Scientist: The target is an Ig-like domain-containing protein from Pseudomonas: MTAQVKALAAPELKEAEHGVLHVGKLEGPATGLVHTYPNQAERDVVTLSVKTSTGNSFEADTVVTAAGVGKPVTFAIPKDVFEKKLVPGASVKLYCTVTDDAGNSSASPSLTVQLKL

The starting binder is a nanobody, numbered sequentially along its chain: QVQLVESGGGSVQAGGSLRLSCAASGQLSNFGNVGWFRQAPGKEREGVAALNVIDGKTYYADSVKGRFTVSLDNAKNTVYLQMNSLKPEDTALYYCAAGHAIPPYVDWSEGYGYWGQGTQVTVSA

This is the structural model for those sequences.
Amino acid sequence: MTAQVKALAAPELKEAEHGVLHVGKLEGPATGLVHTYPNQAERDVVTLSVKTSTGNSFEADTVVTAAGVGKPVTFAIPKDVFEKKLVPGASVKLYCTVTDDAGNSSASPSLTVQLKL
Amino acid sequence: QVQLVESGGGSVQAGGSLRLSCAASGQLSNFGNVGWFRQAPGKEREGVAALNVIDGKTYYADSVKGRFTVSLDNAKNTVYLQMNSLKPEDTALYYCAAGHAIPPYVDWSEGYGYWGQGTQVTVSA
Repeated sequence: MTAQVKALAAPELKEAEHGVLHVGKLEGPATGLVHTYPNQAERDVVTLSVKTSTGNSFEADTVVTAAGVGKPVTFAIPKDVFEKKLVPGASVKLYCTVTDDAGNSSASPSLTVQLKL
Repeated sequence: QVQLVESGGGSVQAGGSLRLSCAASGQLSNFGNVGWFRQAPGKEREGVAALNVIDGKTYYADSVKGRFTVSLDNAKNTVYLQMNSLKPEDTALYYCAAGHAIPPYVDWSEGYGYWGQGTQVTVSA
């Protein structure tokens, strides 16, 4: 058994355009996408972390299944994570971590997105 | 802290129908998936039906296809499981579940972090 380094890209926030999420235009949850990554394996635990500059947070995880190897992992992020305490100049950071079944963890860079009404 | 509460369970003779309901304390539209699971005595819990909240696609275990229908009523914030042509092997404790992850199609029964306490369905011969 060989531990493998997981080189993770920053997650994508699908509804953002040009680094901006227009929160008032969301009709439901936003979509956080964790891209496939080198050496993705069954039983990896993928966690998406979301934190706003105004103190809101959201975290969710899931396990990569055998059929999920080589595919991105998608999370629904509730709209009110962005909407609560929204002020001019607010932003959100998203990053993901992967923990393999041996307990080794890797973290992605953060994506920063500006929040507007 | 979303709470899920199932209702609609009961006893019915084979060939009958039941409709299960699942009410939530939070908006079901905030999740990626909602679904129904069941566990018969001495067996592992298995996925029965699921609905992807984002695109509306539905998924079913082979054992229930054509007989069960899952649906989501956003106005009532309730997910339903319509069960028709019930068989004794459908006897189980039925759970409502929800999750934020949306796993690949073949793994539609994964990614659920919130669970109800269950409602009993008993189908007599």

Colleague: Every structure and binding outcome here is a computed prediction, not a measurement.

Scientist: Tell me whether replacing the binder's residues with p.Phe31Ile, p.Ile54Val, p.Ala101Gln and p.Glu110Arg affects binding.

Colleague: It seems to: predicted binding weakens sharply. In the baseline, the best design so far, Ala101 in CDR3 sits against the target's Thr62 and Phe75, and Glu110 against its Thr65. Phe31 and Ile54 only graze the target. The mutant has no reliable pose. Glutamine may crowd alanine's place, but the replacements can't be judged separately.

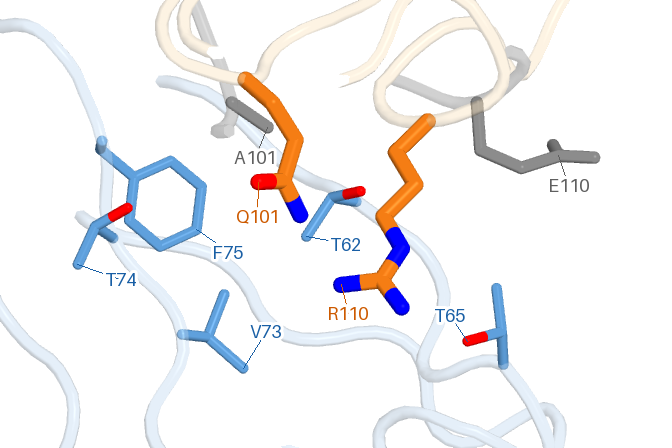
Replacements p.Ala101Gln and p.Glu110Arg near target Thr62, Thr65 and Phe75, with old side chains gray, new ones orange and target residues blue. In every panel, a dashed line is a polar contact in that particular model; the text counts only contacts that most of the models share.

Scientist: Is binding preserved, improved or reduced by p.Phe31Thr alone?

Colleague: Greatly reduced, in the prediction. Phe31 in CDR1 just brushes the target's Pro29 and Ala76, yet with threonine the binder can't be placed with confidence. Such light contact doesn't explain the loss; perhaps the ring supports the binder's own loops.

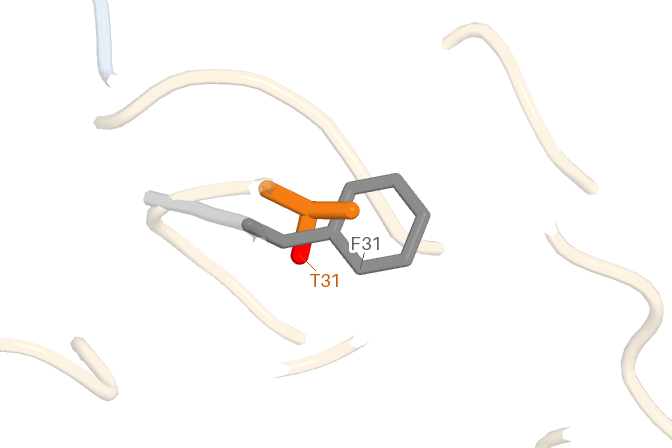
Replacement p.Phe31Thr laid onto the baseline pose, with no target residue close enough to draw.

Scientist: Does the mutant with p.Ile54Leu and p.Gly111Pro hold on as well as before?

Colleague: No, it's predicted to hold on less well. Ile54 in CDR2 lightly touches the target's Thr31 and Ala76, and Gly111 in CDR3 its Thr62. The mutant's pose is uncertain. Proline restricts the backbone and removes its amide hydrogen, which could disturb CDR3, though leucine may contribute.

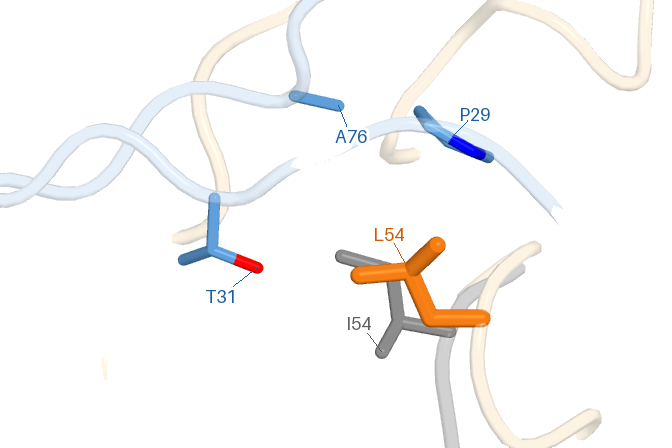
Replacement p.Ile54Leu near target Pro29, Thr31 and Ala76.

Scientist: Is combining p.Ser29Asn, p.Phe31Ile, p.Ile54Val and p.Ala101Arg an upgrade over the baseline?

Colleague: No, it's a large predicted downgrade, with no dependable pose. The binder's Ser29 only skims the target's Pro29. Arginine puts a long, charged chain where Ala101 meets the target's Thr62 and Phe75, plausibly a poor fit, but the mutant also loses the Phe31 ring.

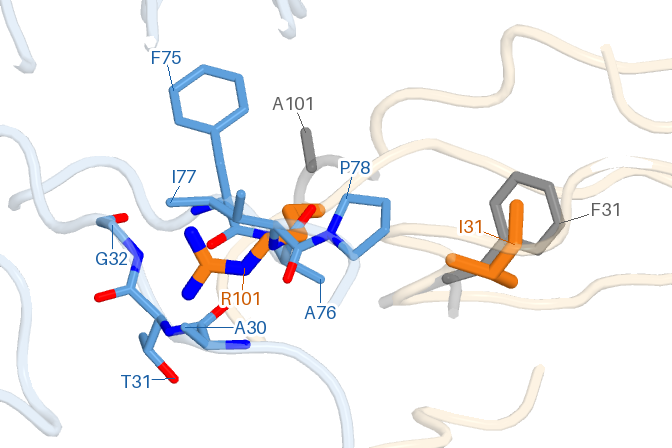
Replacements p.Ala101Arg and p.Phe31Ile laid onto the baseline pose, near target Thr31, Phe75, Ala76 and Pro78.

Scientist: Tell me whether p.Asn30Phe with p.Ile102Leu affects binding.

Colleague: It seems to: modelled binding falls steeply. Asn30 in CDR1 rests on the target's Pro78. Ile102 in CDR3 lies against the target's Thr74, their backbones hydrogen-bonded like paired strands. Leucine favors strand geometry less than isoleucine, but either replacement could be why no clear pose emerges.

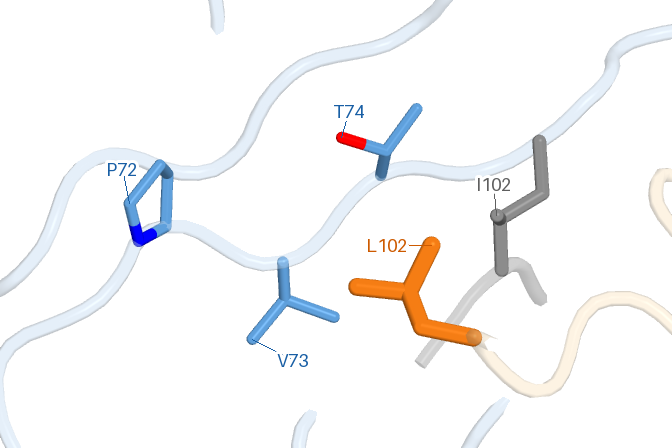
Replacement p.Ile102Leu laid onto the baseline pose, near target Pro72, Val73 and Thr74.

Scientist: Is binding preserved, improved or reduced following p.Phe31Met and p.Asp107Gly?

Colleague: Reduced, by prediction, and the pose is unresolved. Asp107 in CDR3 contacts and hydrogen-bonds to the target's Thr65. Glycine has no side chain for that, while methionine removes the ring at binder position 31. Either might matter.

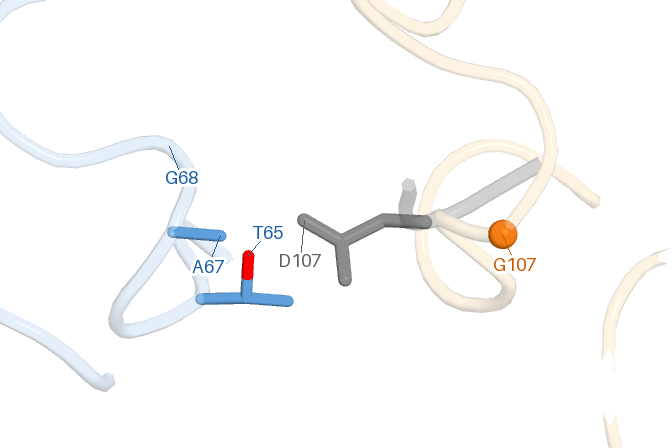
Replacement p.Asp107Gly near target Thr65, Ala67 and Gly68.

Scientist: Does the mutant with p.His100Tyr, p.Pro103Leu, p.Asp107Asn and p.Gly111Ser hold on as well?

Colleague: Yes, it's predicted to hold even better, and becomes the baseline. Within CDR3, Tyr100 keeps histidine's contacts with the target's Phe58 and Ala60 and its backbone bond to Ala76, and also reaches Pro78. Ser111 hydrogen-bonds to the target's Thr62, which Leu103 now grazes. Asn107 loses the bond to the target's Thr65, but the binder's Tyr105 gains one. The larger ring and serine's hydroxyl both look helpful, though this mutant can't apportion credit.

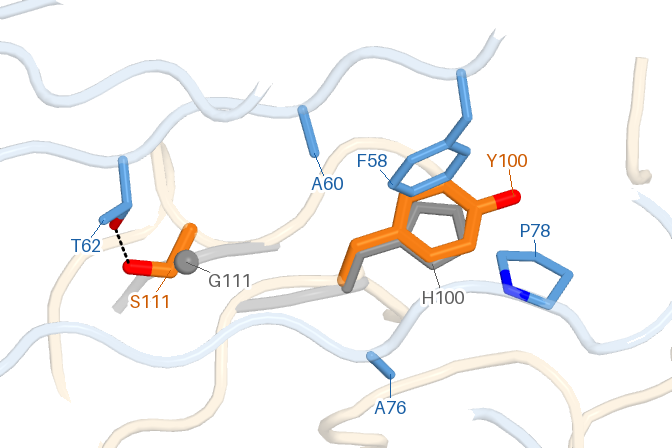
Replacements p.His100Tyr and p.Gly111Ser near target Phe58, Ala60, Thr62, Ala76 and Pro78.

Scientist: Is p.Tyr100Arg an upgrade?

Colleague: No, it's a severe predicted downgrade. Tyr100 covers the target's Phe58, Ala60 and Pro78, whereas arginine leaves no trustworthy pose. That nonpolar patch probably suits a flat ring better than a flexible, charged chain.

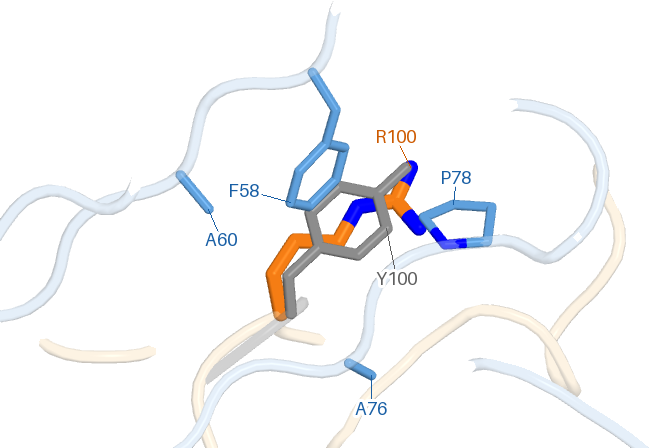
Replacement p.Tyr100Arg near target Phe58, Ala60, Ala76 and Pro78.

Scientist: Tell me whether p.Pro104Asp with p.Ser109Ala affects binding.

Colleague: It seems to: predicted binding improves, and both are carried forward. Neither CDR3 position has a steady target contact in the baseline or the mutant. Elsewhere, the binder's Ser111 gains a backbone hydrogen bond to the target's Thr62, while Tyr105 loses its bond to the target's Thr65. The loop may settle differently, through either replacement.

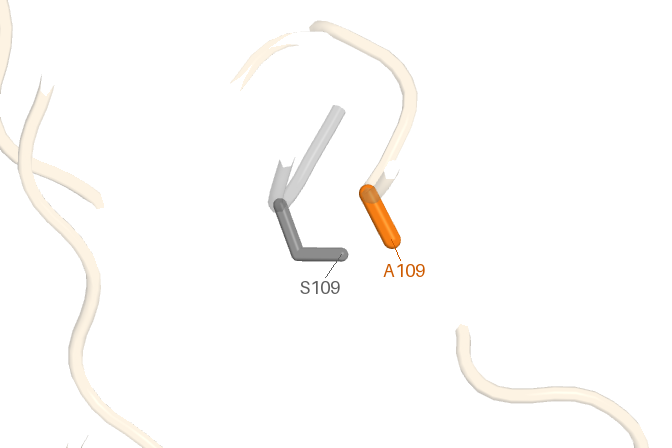
Replacement p.Ser109Ala, with no target residue close enough to draw.

Scientist: Is binding preserved, improved or reduced following p.Gly113Ser?

Colleague: Preserved, as modelled, so the baseline keeps glycine. Neither residue at this CDR3 position stays in contact with the target, and a small side chain appears tolerable.

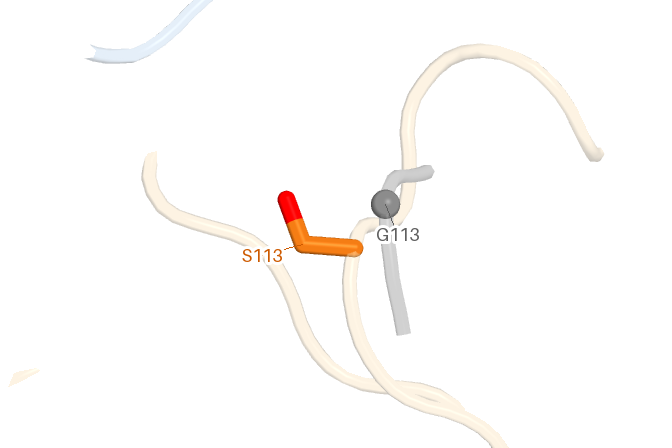
Replacement p.Gly113Ser, with no target residue close enough to draw.

Scientist: Does the mutant with p.Phe31Ile, p.Tyr100Met, p.Tyr105Asn and p.Ser111Ile hold on as well?

Colleague: No, it's expected to hold far less well, and its placement is unclear. The rings of Phe31 and Tyr100 go, as does that of Tyr105, which skims the target's Thr65, Ala67 and Gly68. Isoleucine also lacks the hydroxyl with which Ser111 bonds to the backbone of the target's Val63. No single loss can be blamed.

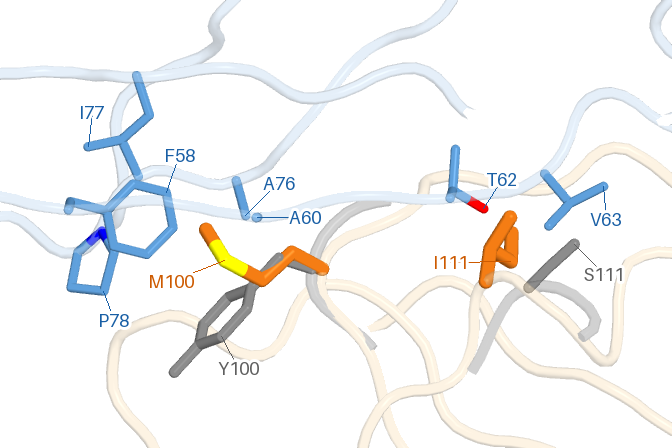
Replacements p.Tyr100Met and p.Ser111Ile laid onto the baseline pose, near target Phe58, Ala60, Thr62, Val63 and Pro78.

Scientist: Is p.Tyr100His an upgrade?

Colleague: No, it's a predicted downgrade. Histidine keeps the contacts with the target's Phe58 and Ala60 and the backbone pairing with Ala76, but no longer reaches Pro78. It adds a hydrogen bond to that Ala76 backbone, and the binder's Asn107 gains one to the target's Thr65, yet these don't compensate. This isolates tyrosine's benefit and suggests that covering the nonpolar patch matters more.

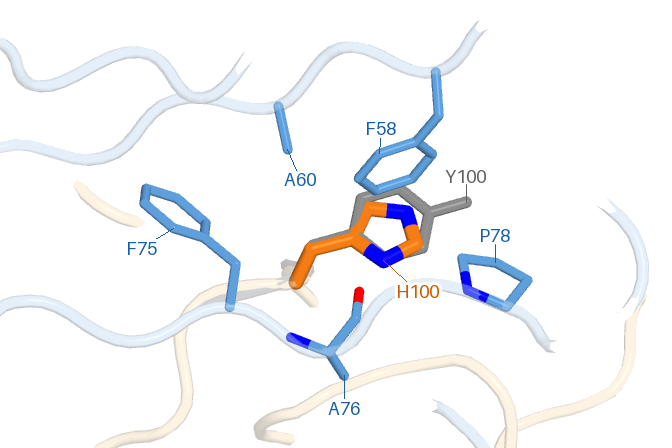
Replacement p.Tyr100His near target Phe58, Ala60, Phe75, Ala76 and Pro78.

Scientist: Tell me whether p.Ser29Gly, p.Phe31Thr, p.Tyr100Thr and p.Asn107Tyr together affect binding.

Colleague: They seem to: predicted binding weakens greatly, with no settled pose. Threonine is probably too short to span Tyr100's patch, and p.Phe31Thr is already costly alone. Ser29 and Asn107 only brush the target's Pro29 and Thr65, respectively, and the effects of replacing them can't be separated out.

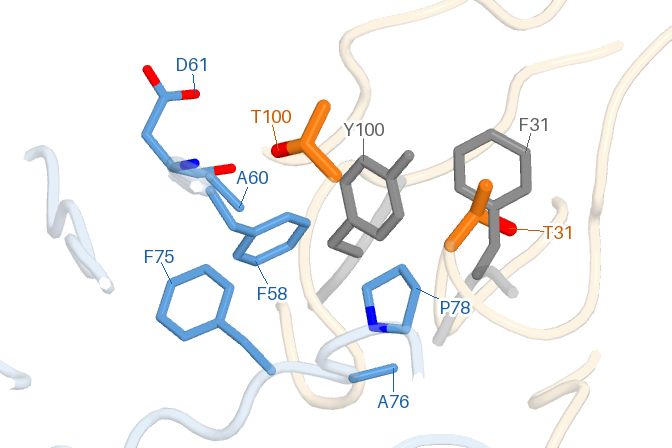
Replacements p.Tyr100Thr and p.Phe31Thr laid onto the baseline pose, near target Phe58, Ala60, Ala76 and Pro78.

Scientist: Is binding preserved, improved or reduced by p.Asn30Phe alone?

Colleague: Much reduced, in the prediction. Phenylalanine rests on the target's Pro78 just as asparagine does, so the contacts don't explain it. A bulky, nonpolar side chain may suit this part of CDR1 poorly.

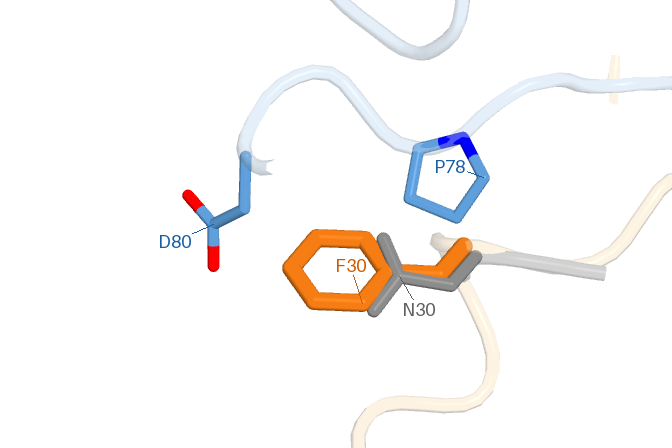
Replacement p.Asn30Phe near target Pro78 and Asp80.

Scientist: Does the p.Asn30Leu mutant hold on as well?

Colleague: No, it's predicted to hold less well. Leucine only grazes the target's Ala76 and Pro78. The binder's Trp108 gains contact with the target's Val63, but Ser111 loses its backbone bond to the target's Thr62. With phenylalanine also losing ground, I infer that this position prefers asparagine's compact, polar side chain.

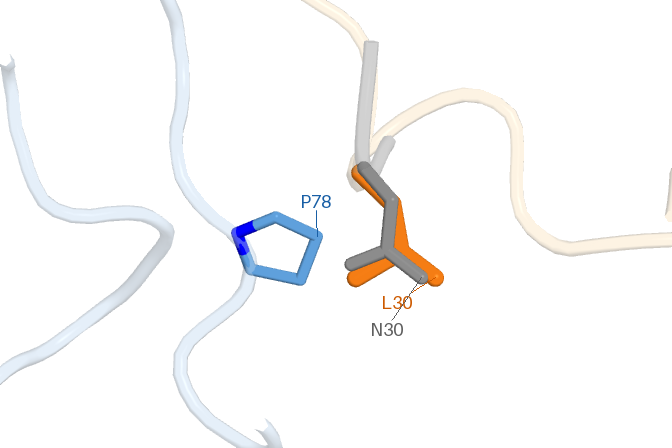
Replacement p.Asn30Leu near target Pro78.

Scientist: Is p.Asn33Thr an upgrade?

Colleague: Yes, it's a predicted upgrade, and joins the baseline. Neither residue at this CDR1 position touches the target steadily, so contacts offer no explanation. Threonine's branched side chain might steady the loop's base.

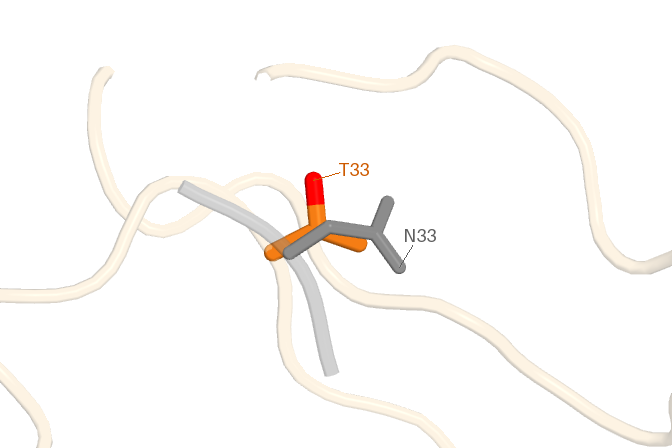
Replacement p.Asn33Thr, with no target residue close enough to draw.

Scientist: Tell me whether p.Gly99Thr affects binding.

Colleague: It seems to: predicted binding improves, and the replacement stays. Glycine has no lasting target contact, while threonine lightly touches the target's Asp61. That's little to go on; it may also stiffen CDR3 just before Tyr100.

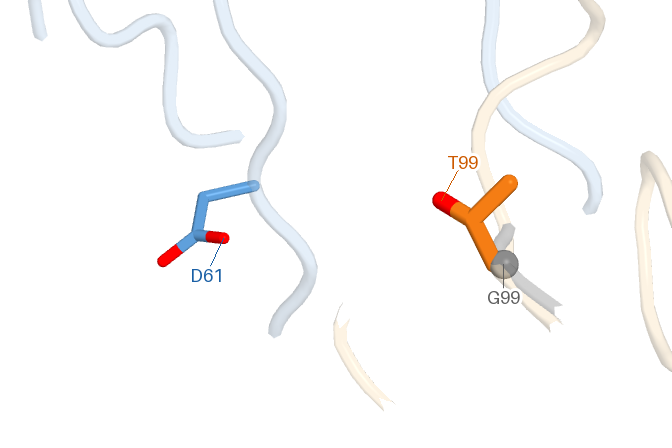
Replacement p.Gly99Thr near target Asp61.

Scientist: Which design is best overall?

Colleague: That mutant, which carries p.Asn33Thr, p.Gly99Thr, p.His100Tyr, p.Pro103Leu, p.Pro104Asp, p.Asp107Asn, p.Ser109Ala and p.Gly111Ser. It's predicted to bind far better than the start, with a confidently modelled interface.

Its sequence is: QVQLVESGGGSVQAGGSLRLSCAASGQLSNFGTVGWFRQAPGKEREGVAALNVIDGKTYYADSVKGRFTVSLDNAKNTVYLQMNSLKPEDTALYYCAATYAILDYVNWAESYGYWGQGTQVTVSA

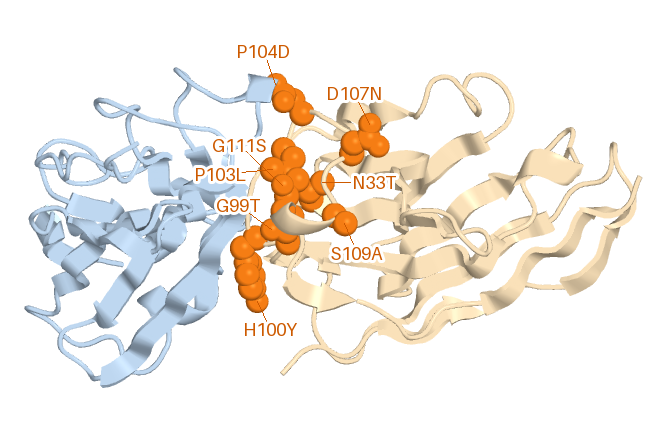
The final complex, with the target pale blue, the binder pale orange and side chains that differ from the start as orange spheres.

Scientist: What does this target want from a binder?

Colleague: The predictions favor a CDR3 lying along the target's strands, with backbone hydrogen bonds from Tyr100 and Ile102 to the target's Ala76 and Thr74. Binder position 100 does best with tyrosine's ring across the target's Phe58, Ala60 and Pro78. Small Ala101 fits against the target's Thr62 and Phe75, and branched Ile102 against its Thr74, Phe75 and Ala76, though neither is tested alone.

Further along, the binder's Tyr105, Trp108 and Glu110 together cover the target's Glu42, Val63 and Thr65, and small, polar Ser111 makes a backbone bond to the target's Thr62. In CDR1, the predictions favor keeping Asn30 against the target's Pro78, with aromatic Phe31 beside it. Threonine is favored at binder positions 33 and 99, despite little or no target contact.

They argue against arginine or histidine at binder position 100, large nonpolar residues at 30 and losing the ring at 31. Long side chains at 101 and proline or isoleucine at 111 are also suspect, but only from combined replacements.